# Side-chain swaps in a minibinder for a Streptomyces ATP/GTP-binding protein

The surface this binder covers is a stretch of β-strands and neighbouring loops, where small and hydrophobic side chains lie among polar ones. It belongs to an ATP/GTP-binding protein from Streptomyces, possibly a single domain of it, and the binder is a helical protein of 82 residues. Every structure and outcome here is computed, and none is measured.

Target sequence: MLLEGPAVVSPTAAGTYMVGVPVWMWVRQGQTTWGPNSASASAGGITVRATATVSRVVWSMGDGSSVTCTGPGTPYTASRGMADSPDCGHRFKATSAGGPGGRYQGTATSKWDIDWAVTGSGQTGQLTEVRQSAFTVAVGEIQVVGQ

Starting binder: SEEEEEELLKKIFKIVKQLARKFGFISKDDGKRIARNIFKAIIRAFYKLGLIDKESISELYNKFLKFEEKFFEEEEEEEEEE

Modelled complex:
Amino acid sequence: MLLEGPAVVSPTAAGTYMVGVPVWMWVRQGQTTWGPNSASASAGGITVRATATVSRVVWSMGDGSSVTCTGPGTPYTASRGMADSPDCGHRFKATSAGGPGGRYQGTATSKWDIDWAVTGSGQTGQLTEVRQSAFTVAVGEIQVVGQ
Amino acid sequence: SEEEEEELLKKIFKIVKQLARKFGFISKDDGKRIARNIFKAIIRAFYKLGLIDKESISELYNKFLKFEEKFFEEEEEEEEEE
């Protein structure tokens, strides 16, 4: 399996989101979507080991804003009410009605850090790669009707 | 995309160049053998890691051979200047 973009759990296309309500962004922590993922291989007596981990996710929310999160986010629970996410969140300021299908078009871009080493030589290094996942979110306005 | 694949390949070539210099070699043929083994080990590890896909491997190796020739021309020129 290839290293992938984030496994976005929230925001969800099936969700109902409103202007001014906290959105808690979070991702599933799979081996190939979040890591750590490790491998080694050899050729001609030379062995390379590599470990891939996600160091951050840049969330482009589709409303012109970006949020950088260094962790996978925290799942929202109803007991949290109107609290902002402790680690990875956003509040929309406008509805998404003007966008394609009435939705903001977002991306979550993970930064993969690949740490490699050559066994027995002490030689090491790092490279980085990005992987991206798309998501959409429908944002409406809260309507107050005598409650 | 082809641009993302080329960028990764450049990073891999930089790693191969760095490692080959650290390992050292006696001759151009020795250096080519060492560089090819480093490249293969890296590509195999990165494939197993999921960084590159299986369909790309043979094309990457062919591009590596072109890079390899240029690299060893540069090393010969530097040694002659010293």

Each trial swaps binder residues in the running best, which at first is the starting binder.

## Trial 1: Leu8Tyr

Q: Leu8, in the binder's first helix, rests against target Glu129. Suppose Leu8Tyr is introduced. What happens to predicted binding?

A: It decreases, and the swap is dropped. Tyrosine packs on target Leu127 instead, and binder Lys11 loses its salt bridge to target Glu129 and its hydrogen bond to the Thr128 backbone. New packing by the second helix apparently fails to compensate.

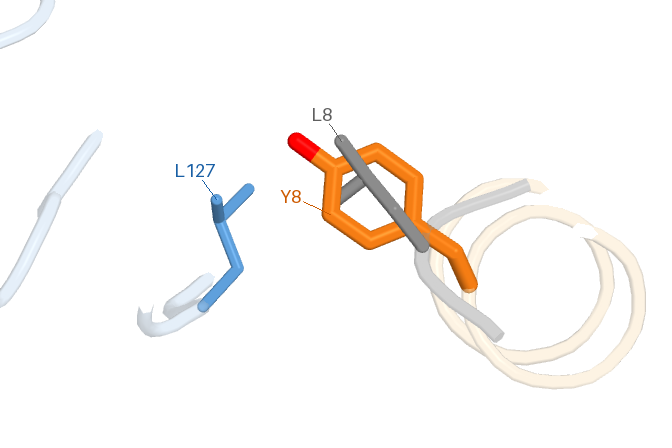
Leu8Tyr near target Leu127, with the old binder laid onto the new pose; old side chains are gray, new ones orange and target residues blue. Dashes in these pictures mark polar contacts in a single prediction; the text follows the consensus of the predictions, so the two can differ.

## Trial 2: Lys11His, Leu19Ser, Ile38Phe, Gly50Val

Q: Binder Lys11 bonds to target Thr128 and Glu129, Leu19 packs on target Trp116, Val118 and Gln123, Ile38 grazes target Ile46, and Gly50 makes a backbone hydrogen bond with target Leu3. True or false: swapping all four would outperform the running best in predicted binding.

A: False, it would underperform, and no reliable pose emerges. Losing a charge, removing hydrophobic bulk or stiffening a glycine loop could each contribute. The starting binder stays.

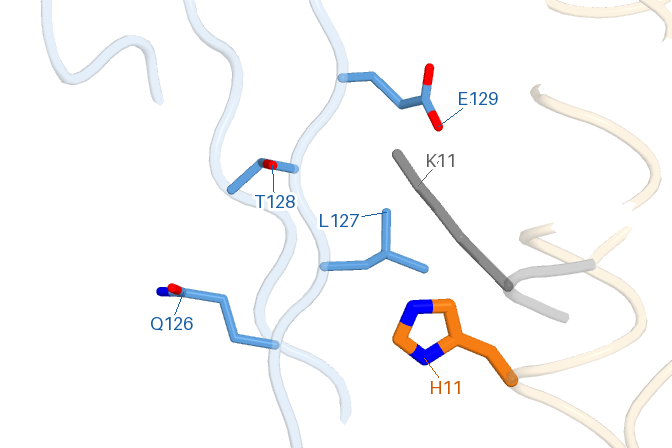
Lys11His, laid onto the earlier pose, beside target Leu127, Thr128 and Glu129.

## Trial 3: Ile15Phe

Q: Binder Ile15, in the first helix, touches target Trp116. What does Ile15Phe do to the modelled strength of the complex?

A: It strengthens it, giving a new running best. The ring keeps target Trp116 and also reaches Val118, Gln123, Thr124 and Gly125. This broader packing probably outweighs the loss of binder Lys11's polar bonds.

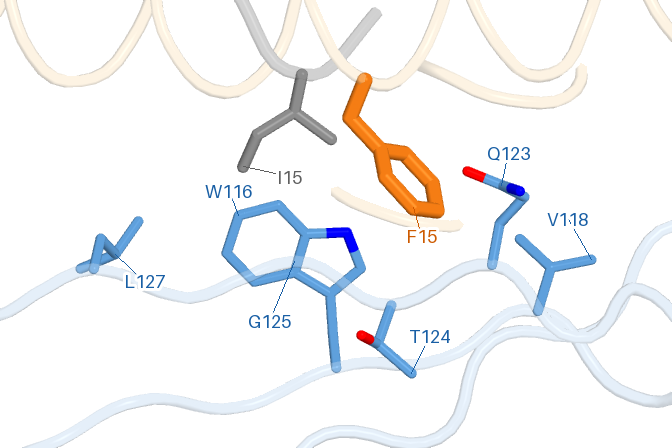
Ile15Phe among target Trp116, Val118, Gln123, Thr124 and Gly125.

## Trial 4: Leu9Phe, Asn37Asp, Arg44Lys

Q: Binder Leu9 has no lasting target contact. In the second helix, Asn37 lies on target Ala43 and Gly44, and Arg44 hydrogen-bonds to the target's Ser42 backbone. What happens to predicted binding with these swaps?

A: It increases, and all three carry forward. Phe9 stays off the target, Asp37 touches target Ala43 and Ile46, and Lys44 preserves the hydrogen bond. Such small contact changes do not explain the gain.

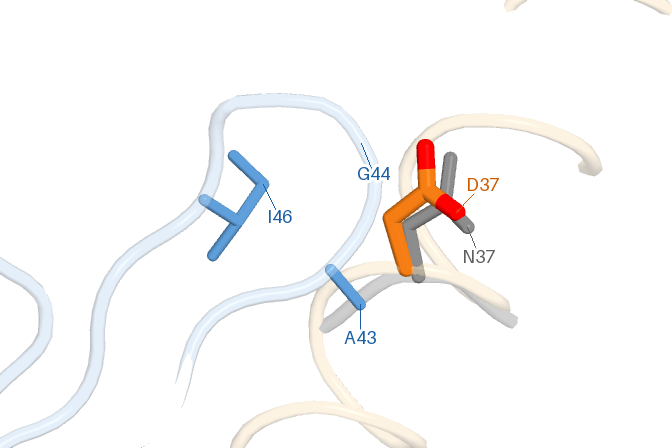
Asn37Asp beside target Ala43, Gly44 and Ile46.

## Trial 5: Asp53Ser

Q: Asp53, in a binder loop, only brushes target Leu2. True or false: the Asp53Ser variant would outperform the running best in predicted binding.

A: False, the two would roughly tie, so Asp53 stays. Serine brushes the same residue, suggesting that the charge matters little here.

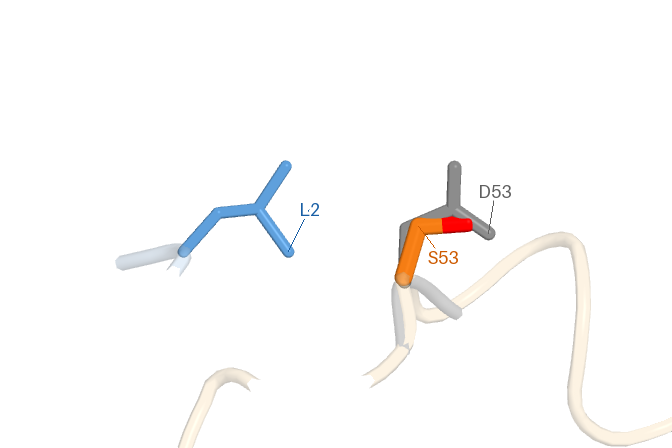
Asp53Ser beside target Leu2.

## Trial 6: Leu8Asn, Phe15Trp, Lys48His, Leu49Gln

Q: Binder Leu8 now touches target Leu127, and Phe15 covers the patch around target Trp116. Lys48 bonds to the target's Ser40 backbone, while Leu49 nestles among target residues including Ala39, Ala50 and Ile114. What do these swaps do to the modelled strength of the complex?

A: They weaken it greatly and are discarded. With no trustworthy pose, the cause is uncertain, though polar amides are plausibly poor substitutes for two packed leucines.

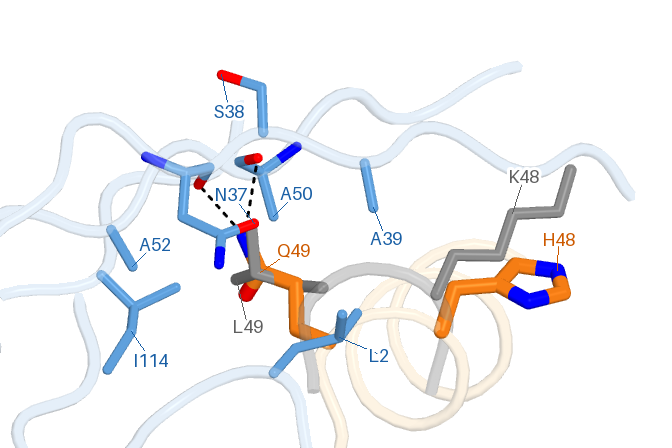
Leu49Gln and Lys48His near target Asn37, Ala39, Ala50 and Ile114.

## Trial 7: Phe15Tyr, Ala45Arg, Asp53Pro

Q: Binder Phe15 packs around target Trp116 and Val118, Ala45 sits on target Val48, and Asp53 skims target Leu2. What happens to predicted binding if all three change?

A: It falls sharply, and the running best stands. The variant cannot be placed with confidence. Arginine may not fit alanine's space, but the added hydroxyl or the rigid proline could also be responsible.

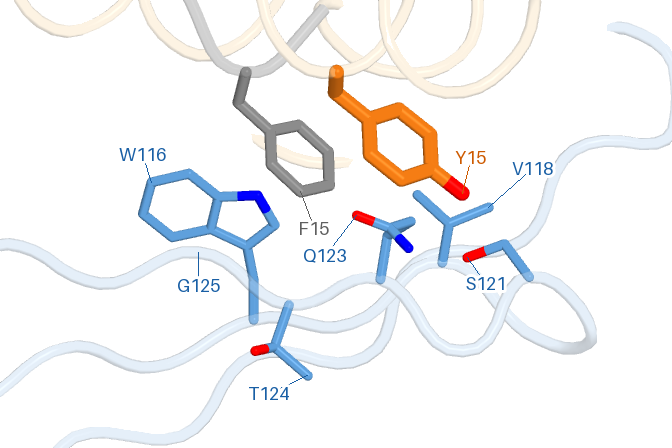
Phe15Tyr, laid onto the earlier pose, near target Trp116, Val118 and Gln123.

## Trial 8: Leu19Tyr, Phe23Glu, Ile38Ala, Leu51Val

Q: Binder Leu19 touches target Val118, Ser121 and Gln123, Phe23 has no steady contact, and Ile38 meets target Ile46. Loop residue Leu51 packs on target Ile114 and Glu129 and bonds through its backbone to Arg131. True or false: this variant would outperform the running best in predicted binding.

A: True, and it becomes the running best. Tyr19 and Glu23 lie clear of the target, Ala38 keeps its contact, and Val51 gives up only Glu129. Binder Glu4 gains a hydrogen bond to the target's Thr128 backbone, and Leu8 moves onto target Trp116 as Phe15 leaves it. The first helix may be better seated, but no single swap can be credited.

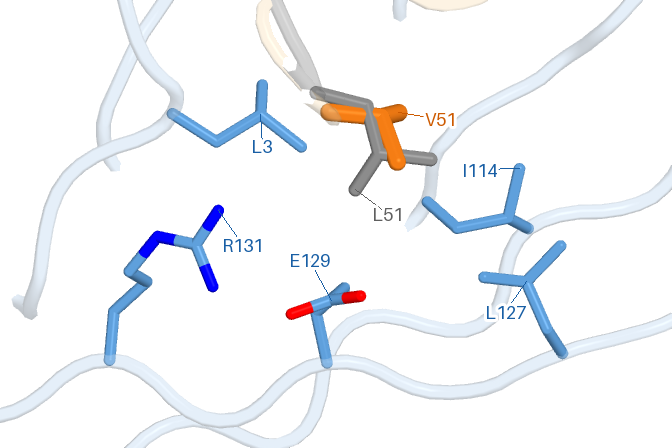
Leu51Val near target Ile114, Glu129 and Arg131.

## Trial 9: Leu49Val

Q: Binder Leu49, ending the second helix, spans target Asn37 to Ala39 and Ala50 to Ala52. What does Leu49Val do to the modelled strength of the complex?

A: Nothing notable, so leucine stays. Valine loses target Thr51 and Ala52 but gains Leu3 and a backbone hydrogen bond to Asn37, perhaps an even trade.

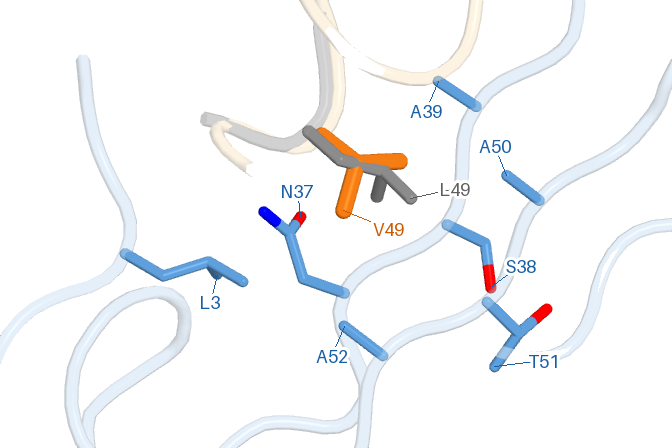
Leu49Val among target Leu3, Asn37, Ala39 and Ala50.

## Trial 10: Gln18Ala, Leu49Val, Glu81Ala

Q: Binder Gln18 grazes target Ser121 and Gln123, Leu49 spans the same two strands, and Glu81, in the third helix, has no steady contact. What happens to predicted binding with these swaps?

A: It stays about level, and none is kept. Val49 behaves as before and neither alanine engages the target, suggesting that Gln18 and Glu81 contribute little.

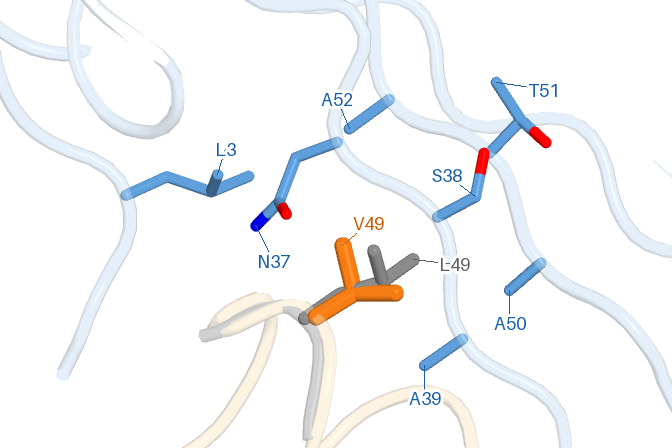
Leu49Val beside target Leu3, Ser38, Ala39 and Ala50.

## Trial 11: Gln18Lys, Asp37Pro, Phe46Leu, Leu49Val

Q: Binder Gln18 and Leu49 sit as before, Asp37 touches target Ala43 and Gly44, and Phe46 packs on target Ala50, Ile114, Trp116 and Leu127. True or false: this variant would outperform the running best in predicted binding.

A: False, it would badly underperform and is dropped. Leu46 retains only target Leu127, while Lys18 and Pro37 make glancing contacts. Since Val49 alone is tolerated, likelier causes are the lost ring and a proline straining the helix.

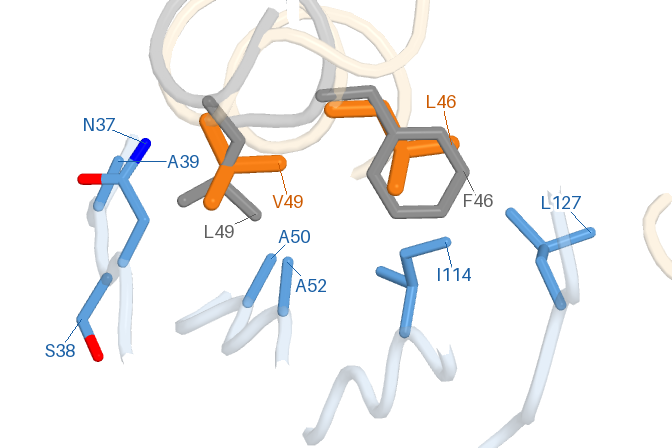
Leu49Val and Phe46Leu near target Ala50, Ile114 and Leu127.

## Trial 12: Glu4Tyr, Asp37Glu, Ala41Phe, Phe46Gly

Q: Binder Glu4 touches target Leu127 and hydrogen-bonds to Thr128. Asp37 and Phe46 are as just described, and Ala41 fits against target Ser42, Ile46 and Val48. What do these swaps do to the modelled strength of the complex?

A: They weaken it severely, leaving no dependable pose, and none is kept. Glycine could leave a cavity, phenylalanine could crowd alanine's space, and Glu4's bonds may be missed.

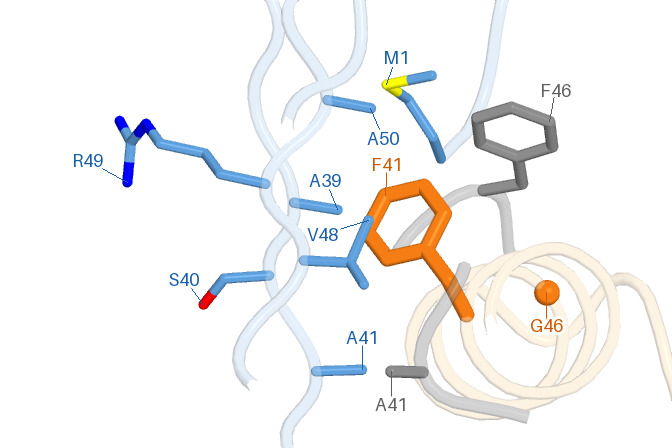
Ala41Phe and Phe46Gly near target Ser40, Val48 and Ala50.

## Trial 13: Glu4Val, Leu8Lys, Ala38Leu, Lys48Glu

Q: Binder Glu4 bonds to target Thr128, Leu8 packs on target Trp116, and Ala38 meets target Ile46. Lys48 touches target Ala39 and bonds to the Ser40 backbone. What happens to predicted binding after these swaps?

A: It decreases, so the running best remains. Lys8 leaves Trp116 and forms a salt bridge with target Glu129, and Leu38 keeps its contact. Val4 and Glu48 lose their hydrogen bonds, which may cost more than the bridge earns: neither side chain can donate to a backbone carbonyl.

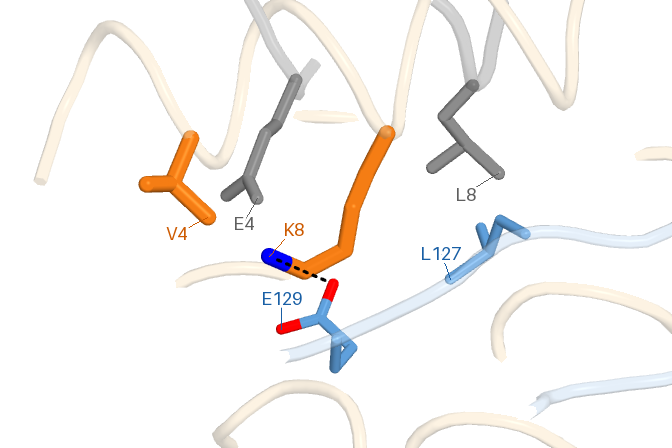
Leu8Lys and Glu4Val near target Leu127 and Glu129, with the old binder laid onto the new pose.

## Trial 14: Glu4Phe, Asp37Thr, Val51Trp

Q: Binder Glu4 bonds to target Thr128, Asp37 touches target Ala43 and Gly44, and Val51 packs on target Ile114. True or false: this variant would outperform the running best in predicted binding.

A: False, it would fall far short and is set aside. Trp51 adds contacts with target Leu3, Thr128 and Glu129, and Thr37 adds Ile46, but Phe4 makes no hydrogen bonds. Their loss, or crowding by tryptophan, may outweigh the extra packing.

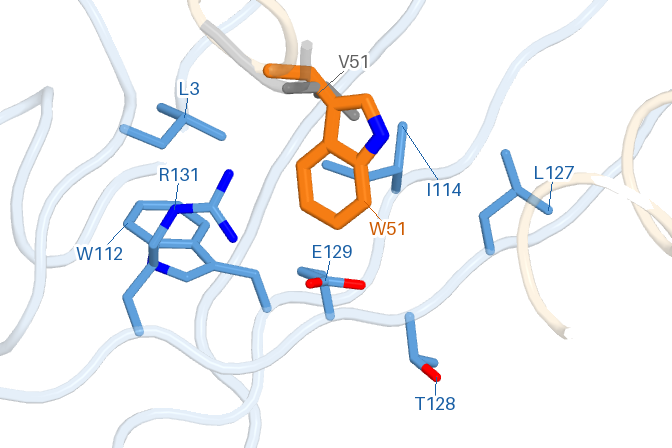
Val51Trp among target Leu3, Ile114, Thr128, Glu129 and Arg131.

## Trial 15: Lys11Gln, Ile34Leu, Leu49Phe

Q: Binder Lys11 now lies on target Trp116, Ile34 grazes target Ile46, and Leu49 bridges the strands bearing target Ala39 and Ala50. What do these swaps do to the modelled strength of the complex?

A: They weaken it and are not kept. Gln11 gains a backbone hydrogen bond to target Gln123, Leu34 packs on Ile46, and Phe49 reaches Leu3 and Ile114. However, binder Glu4 loses its bond to the target's Thr128 backbone and Phe46 leaves target Ala50, so the larger ring may displace useful contacts.

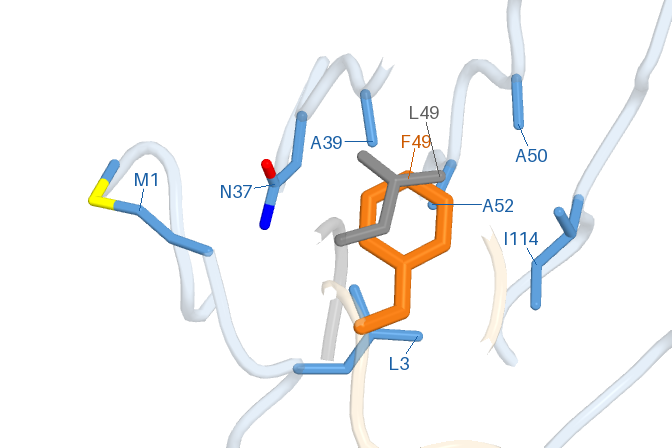
Leu49Phe among target Leu3, Ala39, Ala50 and Ile114.

## Trial 16: Ile42Thr

Q: Binder Ile42, in the second helix, packs on target Val48 and Trp116. What happens to predicted binding with Ile42Thr?

A: It stays essentially put, and isoleucine remains. Threonine, also β-branched, keeps Val48 but loses Trp116, suggesting that this contact is dispensable.

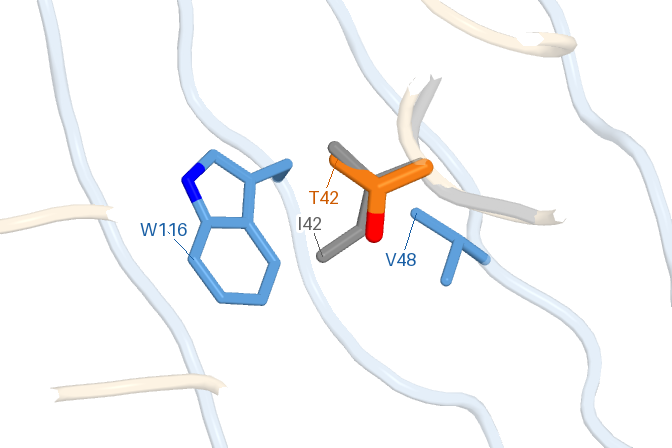
Ile42Thr beside target Val48 and Trp116.

## What this target wants

The overall best comes from trial 8 and includes the swaps of trials 3 and 4. It is predicted to bind far better than the start, with a confidently modelled interface.

Final binder: SEEEEEELFKKIFKFVKQYARKEGFISKDDGKRIARDAFKAIIKAFYKLGVIDKESISELYNKFLKFEEKFFEEEEEEEEEE

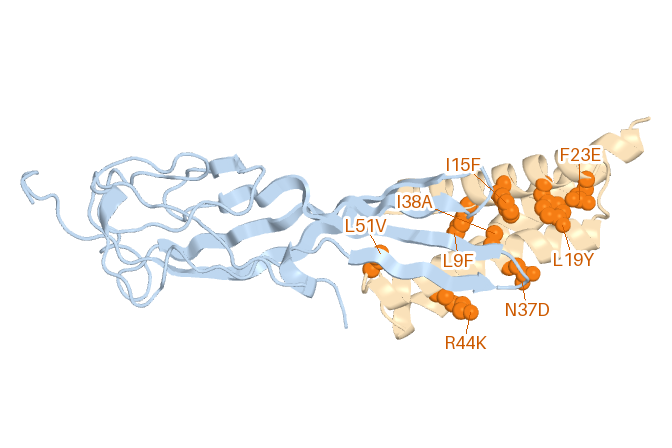
The final complex, with the target pale blue, the binder pale orange and side chains that differ from the start as orange spheres.

The predictions favor hydrophobic packing across the target's strands. Phenylalanine at binder position 15, finally against target Ile46, Val118, Ser121 and Gln123, is the only gain shown by a lone swap. Leucine at 8 covers target Trp116, and phenylalanine at 46 joins it while reaching Ala50, Ile114 and Leu127. Position 49 accepts leucine or valine, and 42 accepts isoleucine or threonine.

They also favor small residues at binder positions 41 and 45, valine at 51, and hydrogen bonds from Glu4, Lys44, Lys48 and Gly50 to the target's backbone, although this evidence comes from modelled contacts and combined swaps.

The changes to avoid, with the same caution about combined swaps, are shrinking binder Phe46, replacing Glu4, making position 8 or 49 polar, putting proline in the second helix, and adding bulk at 41, 45, 49 or 51. Extra contacts alone do not ensure better predicted binding.